# Designing a minibinder against a GIY-YIG nuclease family protein

The target is a GIY-YIG nuclease family protein from Burkholderiales.

Target sequence: MGIYIIRDKETGQTLVASSRNVYGAMNRAQFELRLRSHANKTLQAKWDRGGPDRFEFELVELLKEREDSNFDYGEELRTLEQLYREQYEQQAGAIR

Starting binder: GNSIPPEKVEEYRKRYLYIALALREKGDSLKDIYEKLKKAALEESDDPDEAFSLISPALEAIAQ

Co-folded model of the target and the binder:
Amino acid sequence: MGIYIIRDKETGQTLVASSRNVYGAMNRAQFELRLRSHANKTLQAKWDRGGPDRFEFELVELLKEREDSNFDYGEELRTLEQLYREQYEQQAGAIR
Amino acid sequence: GNSIPPEKVEEYRKRYLYIALALREKGDSLKDIYEKLKKAALEESDDPDEAFSLISPALEAIAQ
């Protein structure tokens, strides 16, 4: 479970995302982009033009499992996702 | 993920491989096979990223 980013190496723009299965999410995104079936149409268009080597997938943070079974990992994930969005948007903007 | 017991993961992956090979023999494209396997896996897990982990070995095998 964690946070990852997709970085456009040509522009420096990023897309911040979270997943309960972060490695699965990065693999699925890359597979879908290769098939021209990814839901983010702006990212898909940039991928089609620049190819897979234009983009970098980077794990930003893994969340460790807590002993408290009542802990809301969903809320923690959303909070961290927003914090990283604000950080990366201030750098070079977001991929839309 | 949390929706699928770990002991059943390999069972599902083998099942999806068999299905993927059959669909390829029938002439389905990789894109069509992906959409069919994705739909089936989403019935087993409501997490799209976990569902993808069940079908990705099959997709890699038939993409070669």

All structures and binding outcomes here are computed predictions, not experimental measurements.

## 1. Y34->H, E35->D, F52->L

Given Y34->H, E35->D and F52->L, the variant is expected to bind far more weakly than its parent, the starting binder. In the parent, Y34 on helix 2 lies against target F31, E32 and L35 and hydrogen-bonds to that glutamate, while F52 on helix 3 covers target N27, R28 and F31. Binder E35 has no stable partner. The variant cannot be placed reliably, plausibly because both aromatic side chains shrink at once.

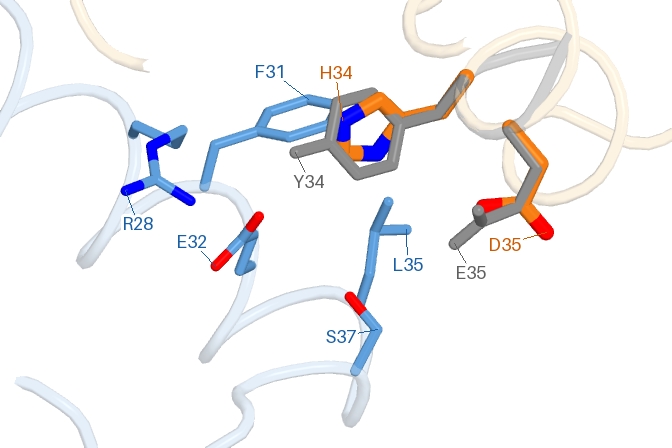
Y34->H and E35->D overlaid on the parent's pose, with old side chains gray, new ones orange, and target residues, including F31, E32 and L35, blue. Here and below, any dashes link polar atoms that lie close in one sampled model; the discussion ignores those that don't recur across predictions.

## 2. D49->L, E50->W

With D49->L and E50->W on helix 3, predicted binding weakens. Binder D49 hydrogen-bonds to target S19, rests on target G24 and A25, and forms a salt bridge with target R28. Leucine fits the same spot but makes neither polar interaction, a likely cost. Binder E50 only grazes target N21, and the tryptophan finds no lasting contact.

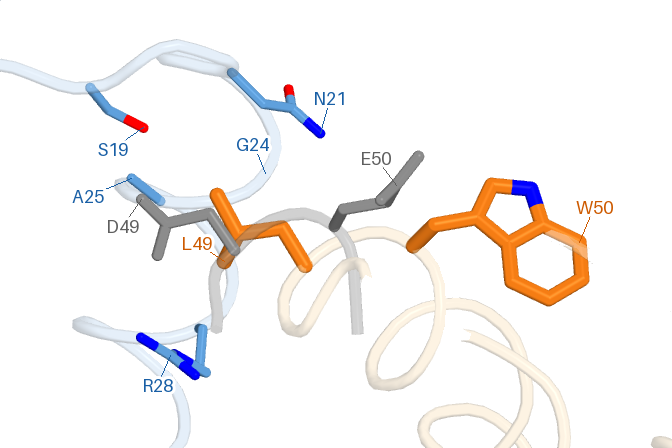
D49->L and E50->W, with target S19, N21, G24, A25 and R28.

## 3. D46->Y, D47->Q, D49->T

If D46->Y, D47->Q and D49->T are made, the binder is predicted to bind much worse. The parent's loop residues D46 and D47 both pair with target R20, as its D49 does with target R28. Removing all three charges leaves no dependable pose, suggesting that this basic patch needs acidic partners.

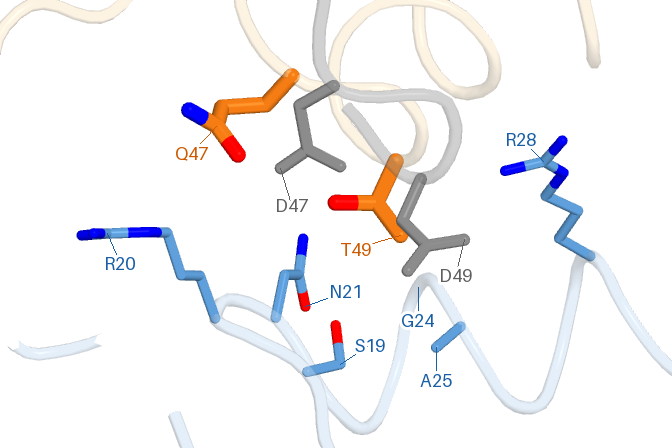
D49->T and D47->Q, with target S19, R20 and R28.

## 4. L30->P, P48->F

L30->P with P48->F probably binds far more loosely than the parent, by the prediction. Binder L30 sits against target F31 and L35, whereas P48, early in binder helix 3, just brushes target R28. No clear binding mode emerges. Proline could both remove hydrophobic contact and distort helix 2, though the phenylalanine may contribute.

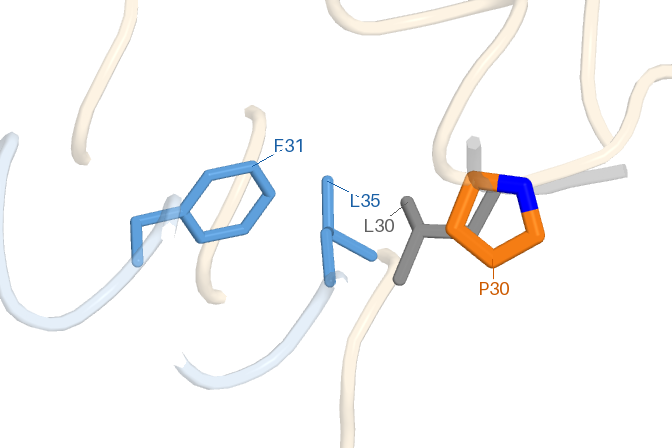
L30->P, with target F31 and L35.

## 5. L30->M, Y34->D, P48->Y

Given L30->M, Y34->D and P48->Y, expected binding falls well short of the parent's. The variant's placement is uncertain, so only the old contacts guide us. Methionine is a mild substitute for leucine; the likelier problem is aspartate, which removes the ring from target F31 and L35 and would put negative charge beside target E32.

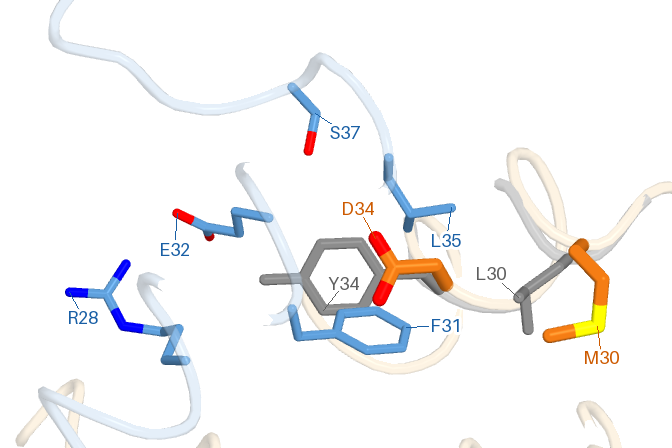
Y34->D and L30->M overlaid on the parent's pose, with target F31, E32 and L35.

## 6. L30->A, L59->R

For L30->A and L59->R, the prediction is sharply weakened binding. Both leucines touch target F31, from helices 2 and 3 respectively. Alanine loses that ring and scarcely reaches target L35; arginine still meets the ring but brings charge to a nonpolar surface. New hydrogen bonds, from binder K31 to the target R36 backbone and binder E35 to target S37, apparently cannot compensate.

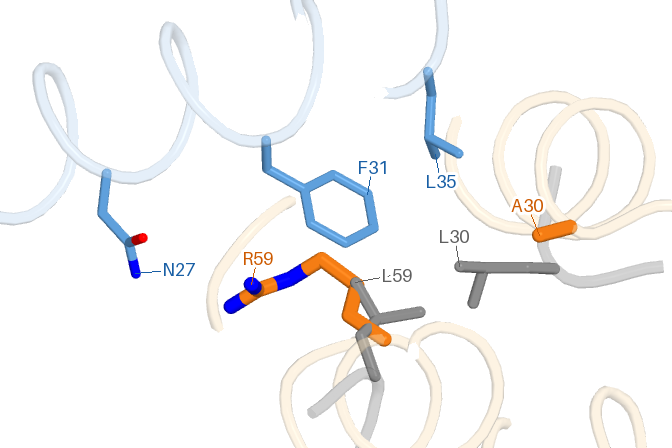
L30->A and L59->R, with target N27, F31 and L35.

## 7. E35->F, D49->L, E50->D

If the binder takes E35->F, D49->L and E50->D, its computed binding is much worse. Leucine again removes the carboxylate that engages target S19 and R28, and this time there is no trustworthy pose. Binder E35 and E50 contribute little in the parent, so the contacts do not explain why the drop exceeds that of variant 2.

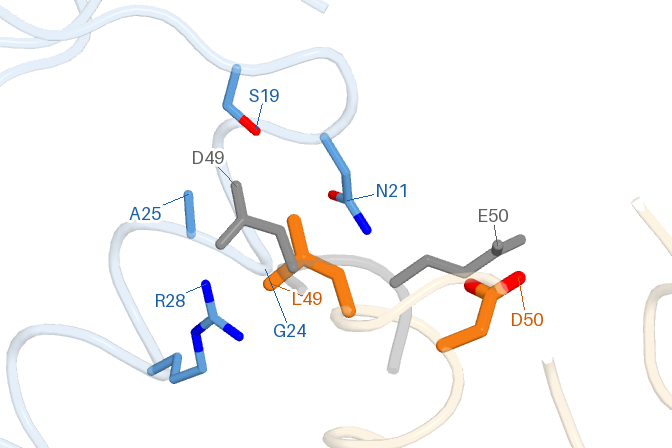
D49->L and E50->D, with target S19, N21 and R28.

## 8. G1->S, E50->D

G1->S with E50->D is predicted to bind more tightly, and this variant becomes the parent. Binder position 1 makes no stable contact either way. On helix 3, the shorter D50 turns a glancing touch of target N21 into a hydrogen bond, and binder S53 gains one to the same asparagine. Those bonds are the likely source of the improvement.

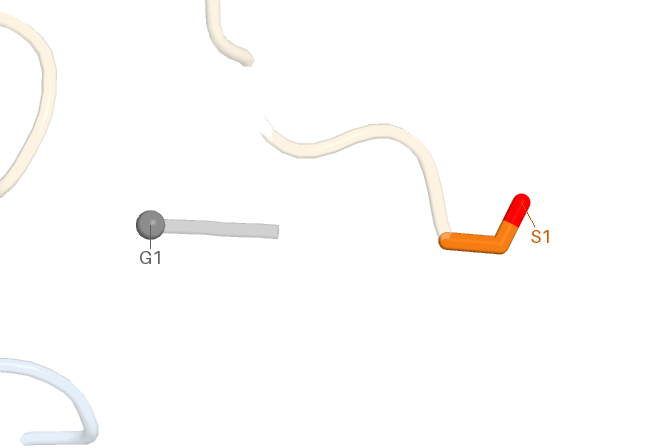
G1->S, with the old binder overlaid on the new pose and no target residue close enough to draw.

## 9. L30->I, P48->E, F52->V

Given L30->I, P48->E and F52->V, the variant is expected to bind less well than the new parent. Binder positions 30, 34 and 52 all lose target F31, and V52 retains only target R28. Salt bridges form from binder E48 to target R28 and binder K38 to target E32, although that lysine also approaches the like-charged arginine. The lost packing seems to outweigh the gains.

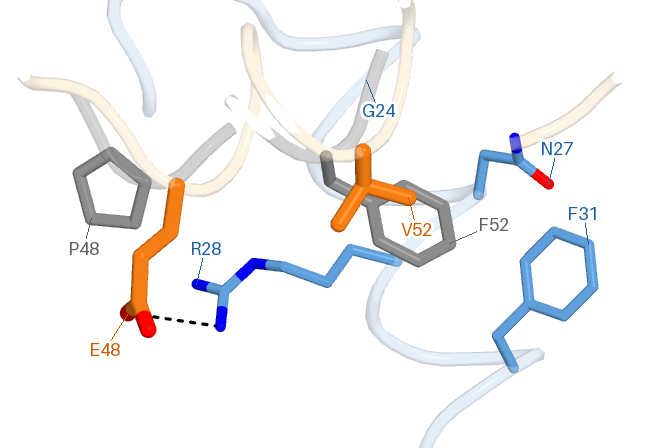
F52->V and P48->E, with target N27, R28 and F31.

## 10. K31->L, S53->D

With K31->L and S53->D, predicted binding is essentially unchanged, so the parent stays. On binder helix 2, leucine leans on target L35 as lysine does, and on helix 3 aspartate preserves the hydrogen bond to target N21. Each replacement appears to do the old residue's job.

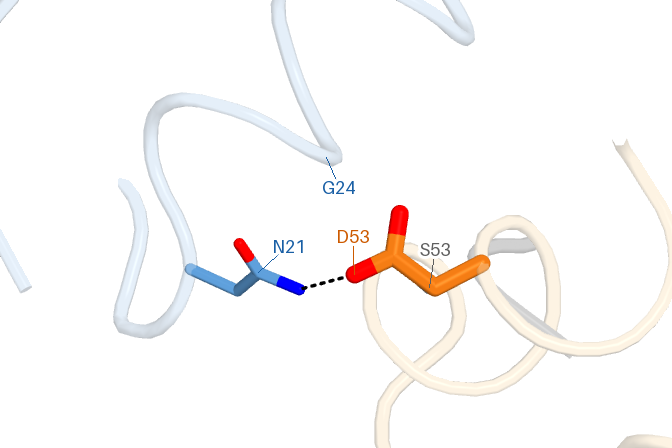
S53->D, with target N21 and G24.

## 11. Y34->F, P48->T, S53->Q

If Y34->F, P48->T and S53->Q are made, modelled binding is far worse. Binder Q53 still bonds to target N21, and binder T48 settles against target R28. Phenylalanine keeps the tyrosine's packing partners but, lacking the hydroxyl, loses the hydrogen bond to target E32. That points to the hydroxyl, though three simultaneous changes cannot isolate it.

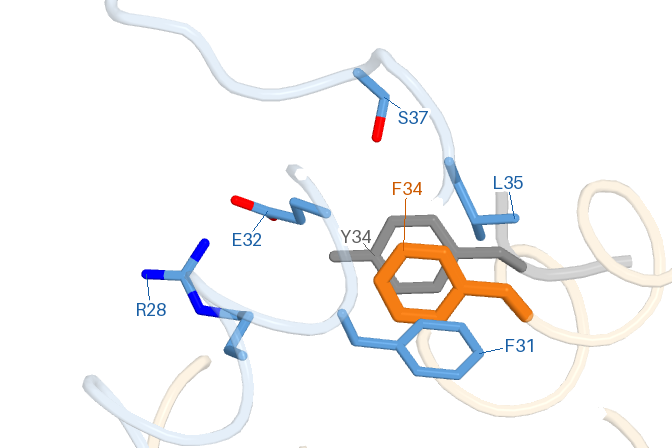
Y34->F, with target F31, E32 and L35.

## 12. Y34->W, D50->E

Y34->W with D50->E is computed to bind much more loosely than the parent. No convincing complex results. Glutamate undoes the shortening that accompanied the hydrogen bond to target N21, but the starting binder docks with E50, so suspicion falls more on tryptophan. Its bulkier ring may fit poorly against target F31, E32 and L35.

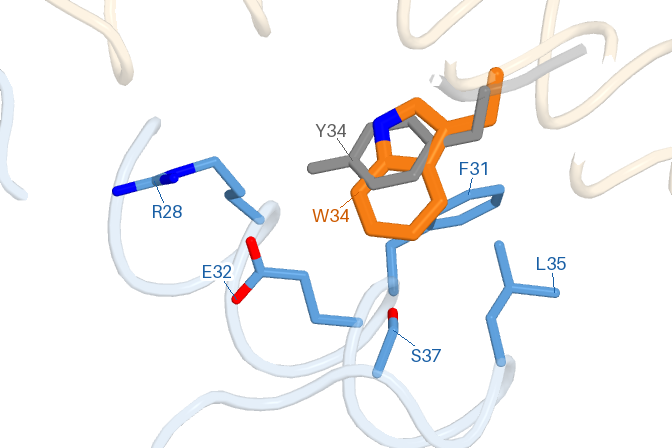
Y34->W, with target F31, E32 and L35.

## 13. L30->M, P48->F, F52->K

Given L30->M, P48->F and F52->K, binding is expected to fall far below the parent's. The pose is unresolved, but lysine would replace an aromatic contact with positive charge next to target R28. Every variant with an aromatic residue at binder position 48 also lacks a reliable pose, so the blame may be shared.

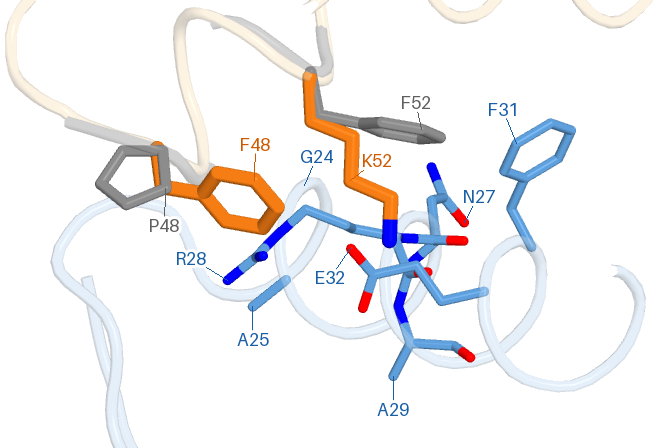
F52->K and P48->F overlaid on the parent's pose, with target N27, R28 and F31.

## 14. K14->R, S53->T, A63->E

For K14->R, S53->T and A63->E, the prediction is improved binding, and all three carry forward into a new parent. Binder position 14, on helix 1, has no steady partner before or after, and binder T53 keeps the hydrogen bond to target N21. Near the end of binder helix 3, E63 forms a salt bridge with target R34 where alanine offers nothing, the most plausible reason for the gain.

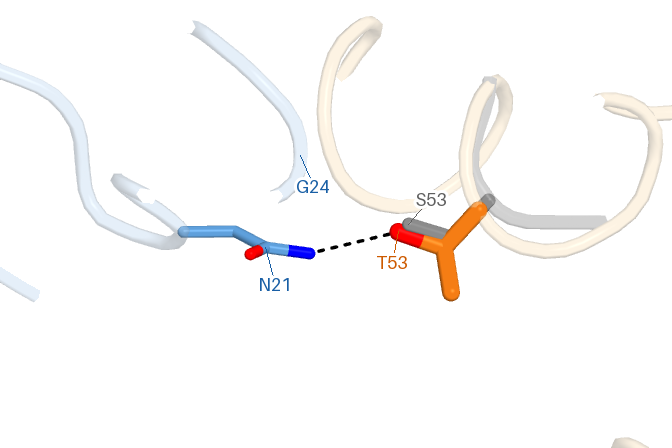
S53->T, with target N21 and G24.

## 15. D28->F, S56->Q

If D28->F and S56->Q are made, the variant is predicted to bind about equally well, and neither is kept. Binder loop position 28 does not engage the target with either side chain. On helix 3, the longer Q56 reaches target N27 and hydrogen-bonds to it. The contacts do not explain why this brings no net benefit.

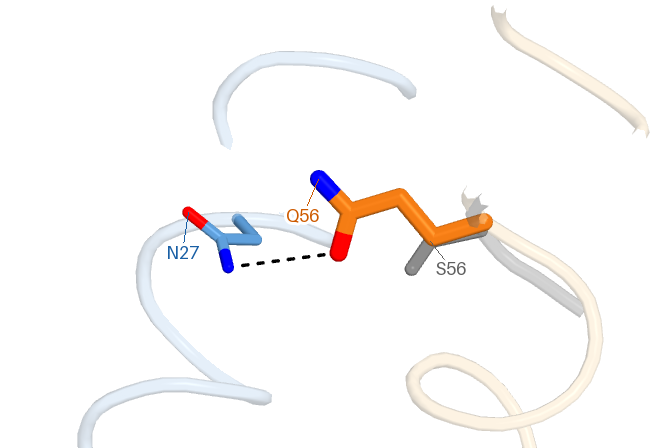
S56->Q, with target N27.

## 16. Y34->H, P48->G

Y34->H with P48->G is predicted to bind more loosely than the parent. Histidine keeps target F31 and L35 but loses both packing and hydrogen bonding with target E32. Glycine, like proline, only skims target R28, though it may loosen binder helix 3. A new salt bridge from binder D50 to target R20 does not appear to make up the difference.

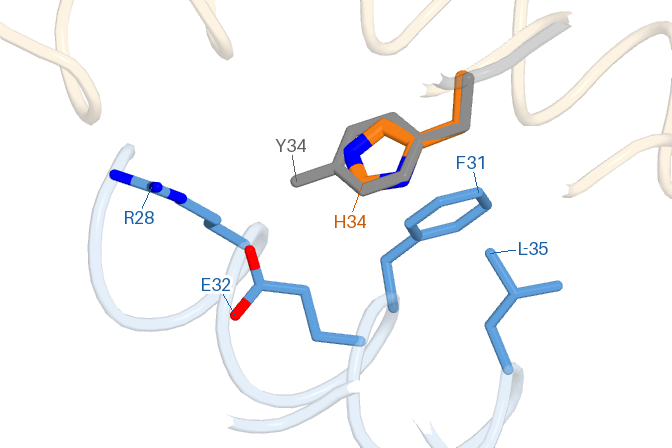
Y34->H, with target F31, E32 and L35.

## The final design

The best design is variant 14, carrying G1->S, K14->R, E50->D, S53->T and A63->E. It is predicted to bind far better than the starting binder, and its interface is modelled with confidence.

Final binder: SNSIPPEKVEEYRRRYLYIALALREKGDSLKDIYEKLKKAALEESDDPDDAFTLISPALEAIEQ

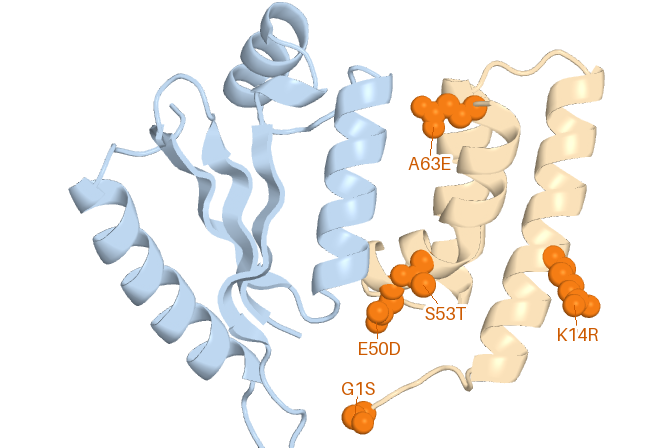
The whole final complex, with the target pale blue, the binder pale orange, and side chains that differ from the start as orange spheres.

## What this target wants from a binder

The predictions favor substantial hydrophobic side chains around target F31 and L35, supplied by binder L30, Y34, F52 and L59. Tyrosine suits position 34 because it both covers that patch and hydrogen-bonds to target E32; every variant replacing it fares worse, though always alongside other changes. Binder position 31 appears to accept lysine or leucine against target L35.

Around that core, the predictions favor well-placed polar groups along binder helix 3: aspartate at 49 for target S19 and R28, aspartate at 50 for target N21, and glutamate at 63 for target R34. Serine, threonine or aspartate at binder position 53 can also serve target N21. The initial salt bridges from binder D46 and D47 to target R20 are absent from the final interface, so they look less essential.

The predictions argue against shrinking or charging the hydrophobic core, putting proline in helix 2, or removing the charge of binder D49. Binder P48 is safest left alone, although its own role is never isolated. Extra polar contacts at the rim do not rescue variants that give up central ones.